Fitting a nanobody to a FeoA-like protein

An arginine sat in a loop at this binding site, offering a partner both a positive charge and a long side chain to lean against. It belonged to the target, a ferrous iron transporter FeoA-like domain-containing protein from Phocaeicola sartorii. All structures here were modelled, and all effects on binding were predicted from those models rather than measured.

Target sequence: MKETNVKRRLSGGASPVPLSSLSVGEEAEIVGISRQCTGPQRRRLLDFGIVPGKKIKAVLQSAFGDTIGYFILGTVVGLRKEQAGLVFIKRDHE

Starting nanobody: DVQLQESGGGLVQAGGSLRLSCAASGSFFGFLVVGWWRQAPGKEREFVARIFDGGLIELADSVKGRFTISIDSAENTLALQMNRLKPEDTAVYYCFAFDEKEYWGQGTQVTVSS

Structure prediction before any mutation:
């Protein structure tokens, strides 16, 4: 049996971080959308497939840096940093 | 603002069981993570168990097979069922919730005697 490096995941349970913290080229797993995000904004995120357990990758950033393109469910969607800040993720390298 | 209150701690013999409960002043519904952490004397606070929005459960390796975490939505409580307790489970147990920021209870003492 090969159980290497299990110890570096000790004390797991780091809190989720905002999706907006994901750098271009990085991938993460969606934890969920903050309950402060309600109504049409929340519905739009859900329609993009932003639901717990799905993988999401930052793939591009606008010239002004206020919009990030994310790859999810086979398509690229653009989110403003404010919207991405209401989506929470967990990273594999943490 | 959310306030968390633990209950159910106490003294128990090794091999015994306890059930911890956590009540919230608001709803547990919609939190991205709820769970339990613990801190033994002289040690850092450590993760025990958590439930993610969507139902995924994670348990620390040291408690897998012995502890069960659940939410009672009707009662708005978070529970930790602790079985086959060991002296090394002795700690203050903290209720935890997260959405954008962390919320912590004041803790409940669990003491497991040999």
């Amino acid at each position: 049996m090969k159980e290497t490096n299990v110890k570096r995941r000790l004390s797991g349970g780091a809190s989720p971080v905002p999706l907006s913290s994901l750098s271009v080229g990085e991938e993460a797993e969606i934890v969920g959308i903050s309950r402060q995000c309600t109504g049409p904004q929340r519905r739009r995120l859900l329609d993009f497939g932003i639901v717990p357990g799905k993988k999401i990758k930052a793939v591009l950033q606008s010239a002004f840096g206020d919009t990030i393109g994310y790859f999810i469910l086979g398509t690229v969607v653009g989110l403003r940093k404010e919207q991405a800040g209401l989506v929470f993720i967990k990273r594999d390298h943490e | 603002d959310v306030q968390l209150q633990e209950s159910g701690g106490g003294l128990v013999q090794a091999g015994g069981s306890l059930r911890l409960s956590c009540a919230a002043s608001g709803s547990f519904f919609g939190f991205l993570v709820v769970g339990w952490w613990r801190q033994a004397p002289g040690k850092e606070r450590e993760f025990v168990a958590r439930i993610f929005d969507g139902g995924l459960i994670e348990l620390a390796d040291s408690v897998k097979g012995r502890f069960t975490i659940s939410i009672d939505s009707a009662e708005n409580t978070l529970a930790l069922q602790m079985n086959r307790l060991k002296p090394e489970d002795t700690a203050v147990y903290y209720c935890f919730a997260f959405d954008e920021k962390e919320y912590w209870g004041q803790g409940t003492q669990v003491t497991v005697s040999s």

Numbering ran sequentially along each chain, not by an antibody scheme, and the arginine was target R35. The nanobody met it with F31 in its CDR1 loop and D99 in CDR3, while CDR2 reached target V31 and K90 and the framework lay against target S11 to G13. Each design made swaps in the baseline, the best nanobody so far.

The first design swapped D to A at position 53 in CDR2, where the aspartate had grazed target V31 and P52. It ranked higher and became the baseline. The alanine kept only a light touch on V31, so the gain may have come from removing a charge beside nonpolar residues.

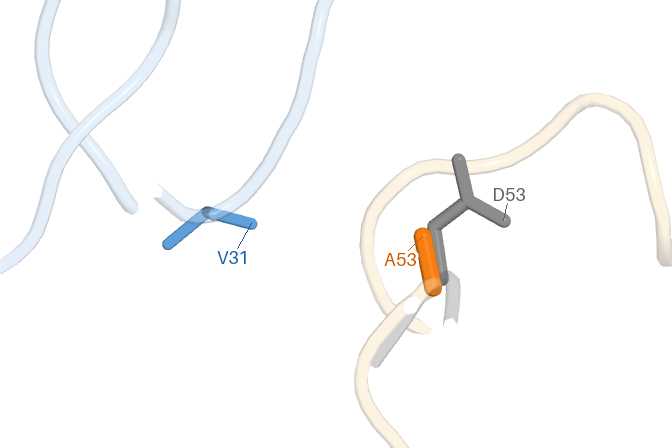
D to A at position 53 near target V31, with the old side chain gray, the new one orange and the target blue. Throughout, dashed lines are the polar contacts of just the one model drawn; the description keeps to bonds found in a majority of the models.

Next door came F to I at position 52, whose ring had rested on target V31 and K90. This scored below the baseline. Isoleucine hardly reached either residue, suggesting that it took a broad ring to span them.

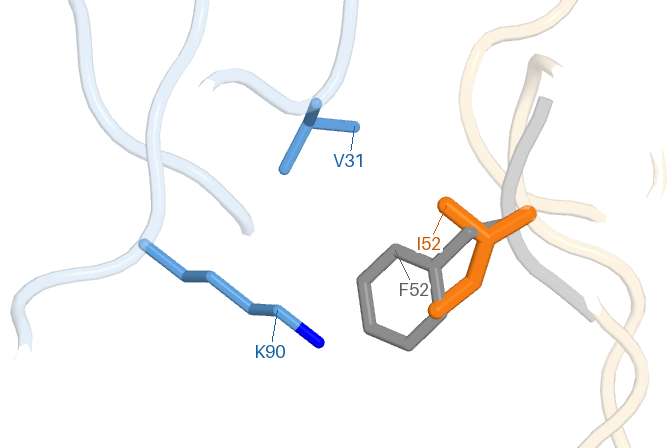
F to I at position 52, with target V31 and K90.

The third design paired L to M at position 32 in CDR1 with G to P at position 54 in CDR2. The leucine had sat against target G32 and F88, and the glycine had brushed target P52. The pair ranked far lower and could not be placed reliably on the target. Either a more flexible side chain or a stiffened backbone could have been responsible.

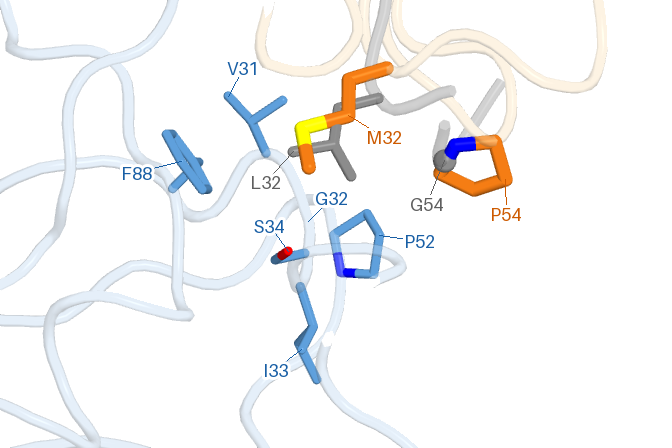
L to M at position 32 and G to P at position 54, with target G32, P52 and F88.

In CDR3, F to K at position 98 replaced a ring nestled among target S15, P16 and F88. The swap was expected to reduce affinity sharply. No dependable binding arrangement emerged, plausibly because a charge suited this largely nonpolar patch poorly.

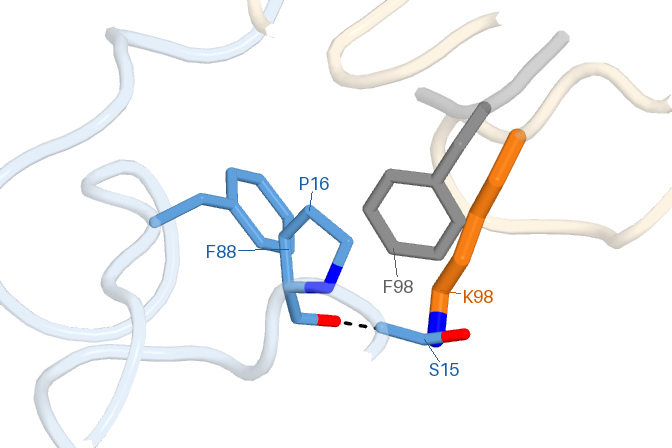
F to K at position 98, with target S15, P16 and F88.

Two CDR1 swaps followed: G to L at position 30, which had skimmed target R35, and V to I at position 33, which had pressed on target P16. The design scored far below the baseline. Both new residues kept those contacts and binder L32 gained target I33, but R35 lost its packing with binder F31 and its salt bridge to binder D99. Added bulk may have disturbed the fit around the arginine.

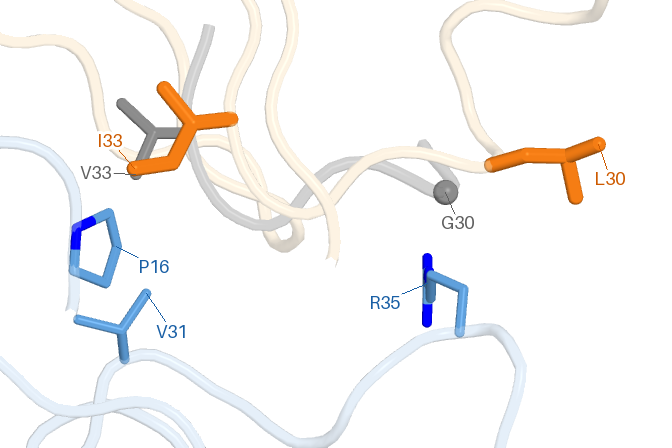
G to L at position 30 and V to I at position 33, with target P16, V31 and R35.

E to D at position 102 shortened a CDR3 side chain that had hydrogen bonded to target S15. The design ranked about level, and the baseline stayed. Aspartate made the same bond, so the extra length seemed unimportant.

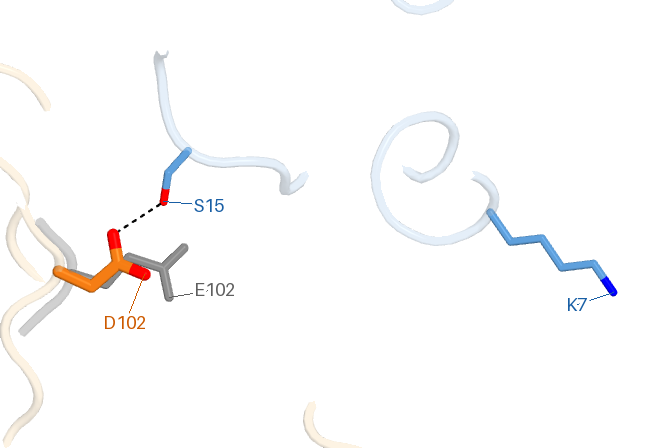
E to D at position 102, with target K7 and S15.

F to T at position 31 took away the ring lying against target R35. A large loss of affinity was predicted. Threonine and the backbone of binder S27 both hydrogen bonded to R35, and binder L32 picked up target V31, while binder D99 stopped packing against target S34. The polar contacts apparently could not replace a flat surface along the arginine.

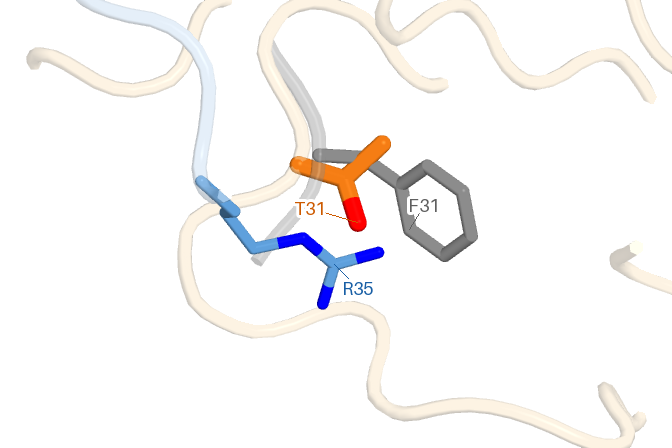
F to T at position 31, with target R35.

Another design combined F to G at position 31, D to E at position 99 and Y to F at position 103. F31 had leaned on target R35, D99 had held it through a salt bridge and a bond to its backbone while also engaging target S34, and Y103 had no lasting contact. The combination ranked far lower. Its position on the target was uncertain, perhaps because two partners of R35 changed at once.

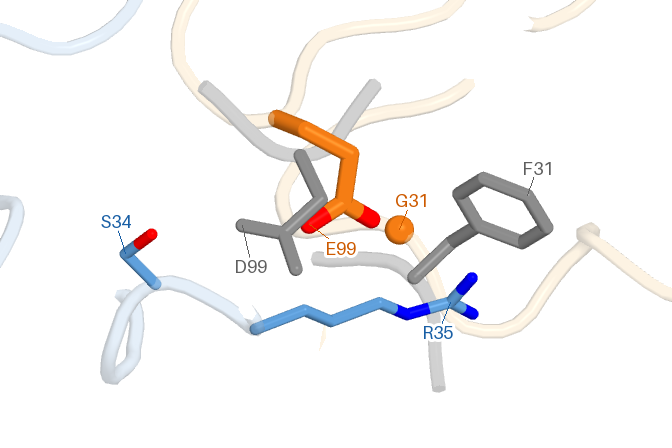
F to G at position 31 and D to E at position 99, with target S34 and R35.

G to R at position 30, on the fringe of target R35, came with F to S at position 98, the contact for target S15, P16 and F88. Together they scored far below the baseline, with no trustworthy model of the complex. Charge repulsion and the lost ring were both possible causes.

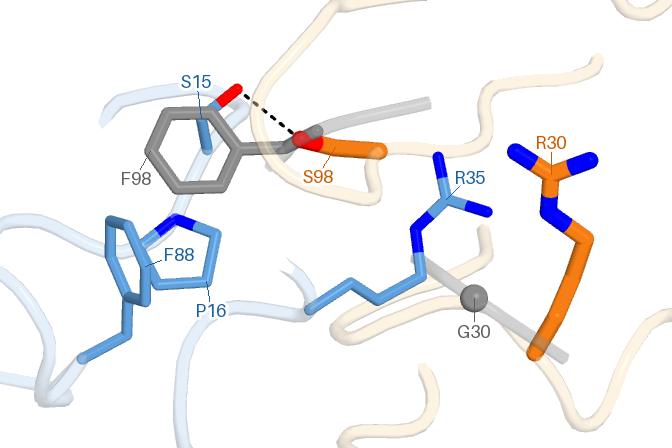
G to R at position 30 and F to S at position 98, with target S15, P16, R35 and F88.

The tenth design swapped F to Y at position 52, F to L at position 98 and D to H at position 99. The old residues had covered target V31 and K90, the patch around target P16, and target S34 and R35, respectively. These swaps were expected to reduce affinity greatly. No convincing complex formed in the model, and although losing the salt bridge was a plausible cause, no swap could be singled out.

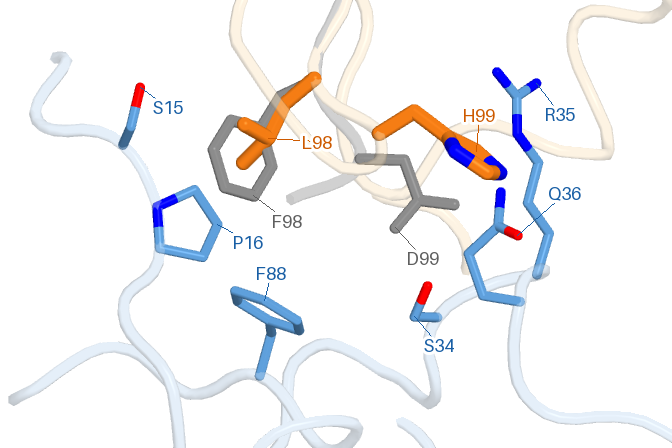
F to L at position 98 and D to H at position 99, laid onto the earlier pose, with target P16, S34, R35 and F88.

Back in CDR1, S to G at position 27 accompanied F to W at position 31. The serine had only grazed target R35 in the baseline, while the phenylalanine lay against it. This design scored above the baseline, and both swaps were carried forward. W31 still packed against R35, G27 made no regular contact, and binder E102 settled against target S15. The larger ring may have covered the arginine better, though glycine's flexibility could also have helped.

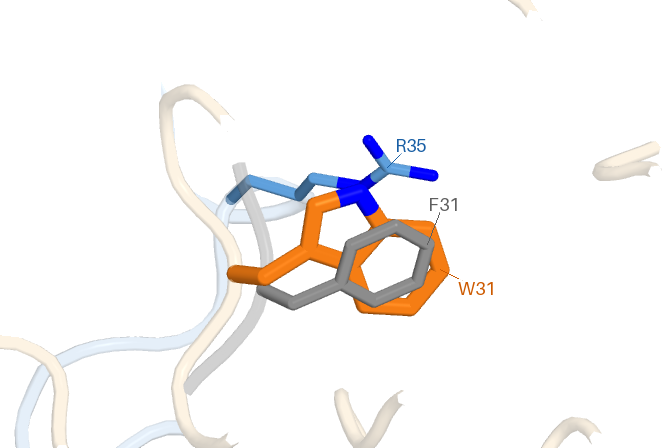
F to W at position 31, with target R35.

V to N at position 33 and E to D at position 58 then altered the packing against target P16 and a CDR2 salt bridge to target K90. The result ranked far lower and lacked a reliable placement. A polar amide may have suited the proline poorly, or the shorter acid may have fallen short of the lysine.

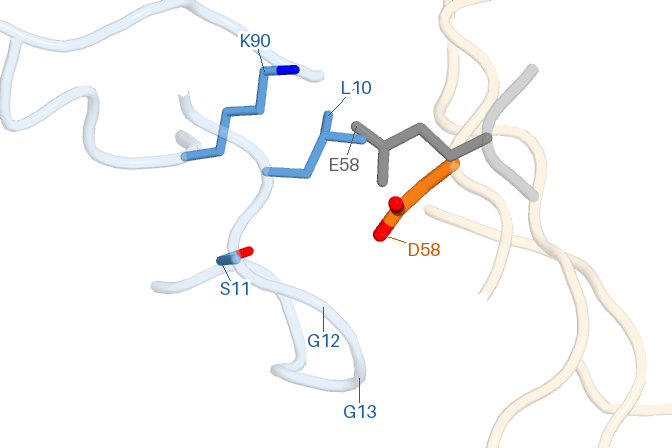
E to D at position 58, with target K90 and L10 to G13.

G to Q at position 30 and G to L at position 54 replaced glycines that had lightly touched target R35 and P52, respectively. The design scored below the baseline. Q30 still only brushed R35, and L54 now packed against P52, so the contacts did not explain the drop.

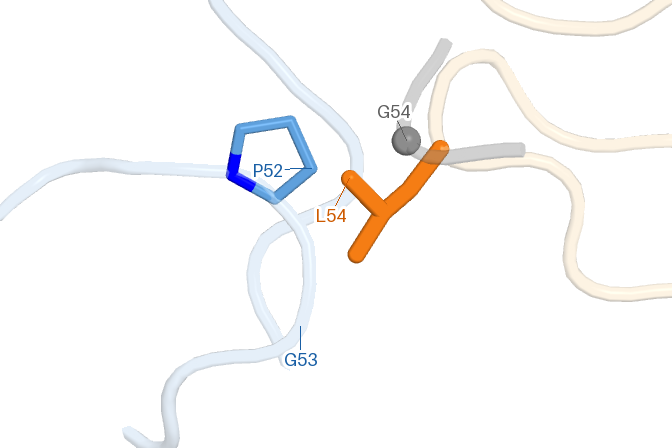
G to L at position 54, with target P52 and G53.

L to D at position 32 put an acid where leucine had met target G32 and F88. Predicted affinity fell steeply, and the binding geometry became uncertain. Burying a charge against that nonpolar surface was probably costly.

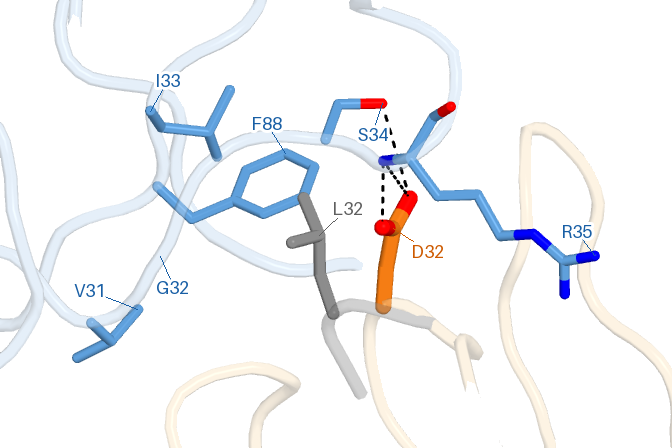
L to D at position 32, with target V31 to R35 and F88.

E to K at position 102 reversed the charge of a residue that had both bonded to and rested on target S15. It ranked lower. Lysine made only glancing contact there, and the missing hydrogen bond likely mattered.

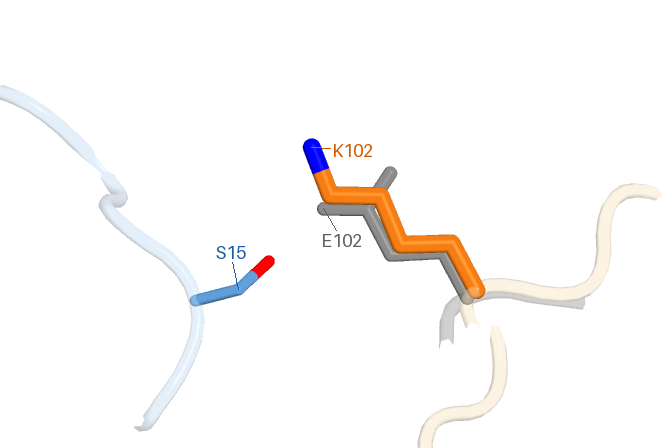
E to K at position 102, with target S15.

The next design joined I to T at position 57, F to L at position 96 and E to N at position 102. I57 in CDR2 had no persistent contact, F96 in CDR3 had skimmed target S15, and E102 had bonded to that serine. The set was expected to enhance affinity and became the baseline. N102 kept the hydrogen bond without a charge, while T57 and L96 made no stable contact. In the framework, E44 gained packing on target R9 and R45 on target R8, despite the latter pair's like charges. Binder D99 lost some packing with target R35 but kept its salt bridge. A shift in seating may explain the gain, which could not be credited to any one swap.

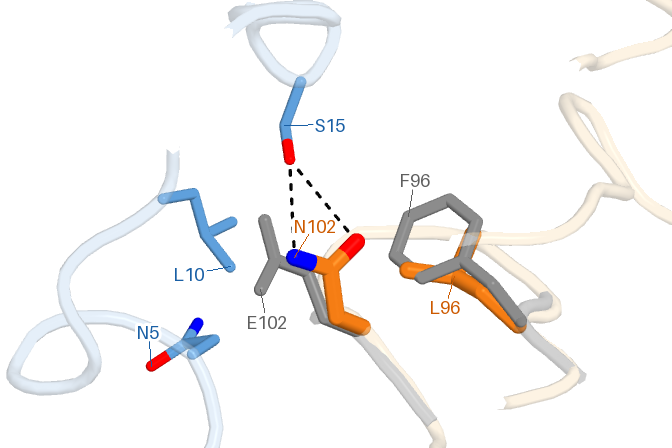
E to N at position 102 and F to L at position 96, with the old binder laid onto the new pose beside target N5, L10 and S15.

That design was the best overall. Carrying G27, W31, A53, T57, L96 and N102, it ranked far higher than the start and had a confidently predicted interface.

Final nanobody: DVQLQESGGGLVQAGGSLRLSCAASGGFFGWLVVGWWRQAPGKEREFVARIFAGGLTELADSVKGRFTISIDSAENTLALQMNRLKPEDTAVYYCLAFDEKNYWGQGTQVTVSS

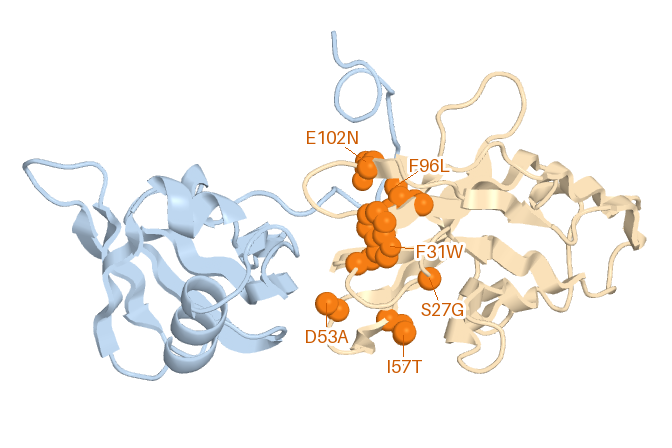
The final complex, with the target pale blue, the binder pale orange and side chains changed from the start as orange spheres.

For this target, the predictions favored a binder that held R35 with an aromatic ring at position 31 and an aspartate at 99. They favored nonpolar binder residues L32, V33 and F98 over the surface around target P16 and F88, and a phenylalanine at 52 across target V31 and K90, with binder E58 supplying a salt bridge. Alanine suited position 53 better than aspartate, and position 102 did best with an acid or amide that could bond to target S15. Binder W37, R45, F47 and R50 along the target's R8 to A14 loop, and E100 at target S34, also carried the interface but were never varied. The predictions argued against charges at 32 or 98, lysine at 102 and losing the rings at 31 or 52. Designs replacing the glycines at 30 or 54 also ranked lower, though neither was ever swapped alone.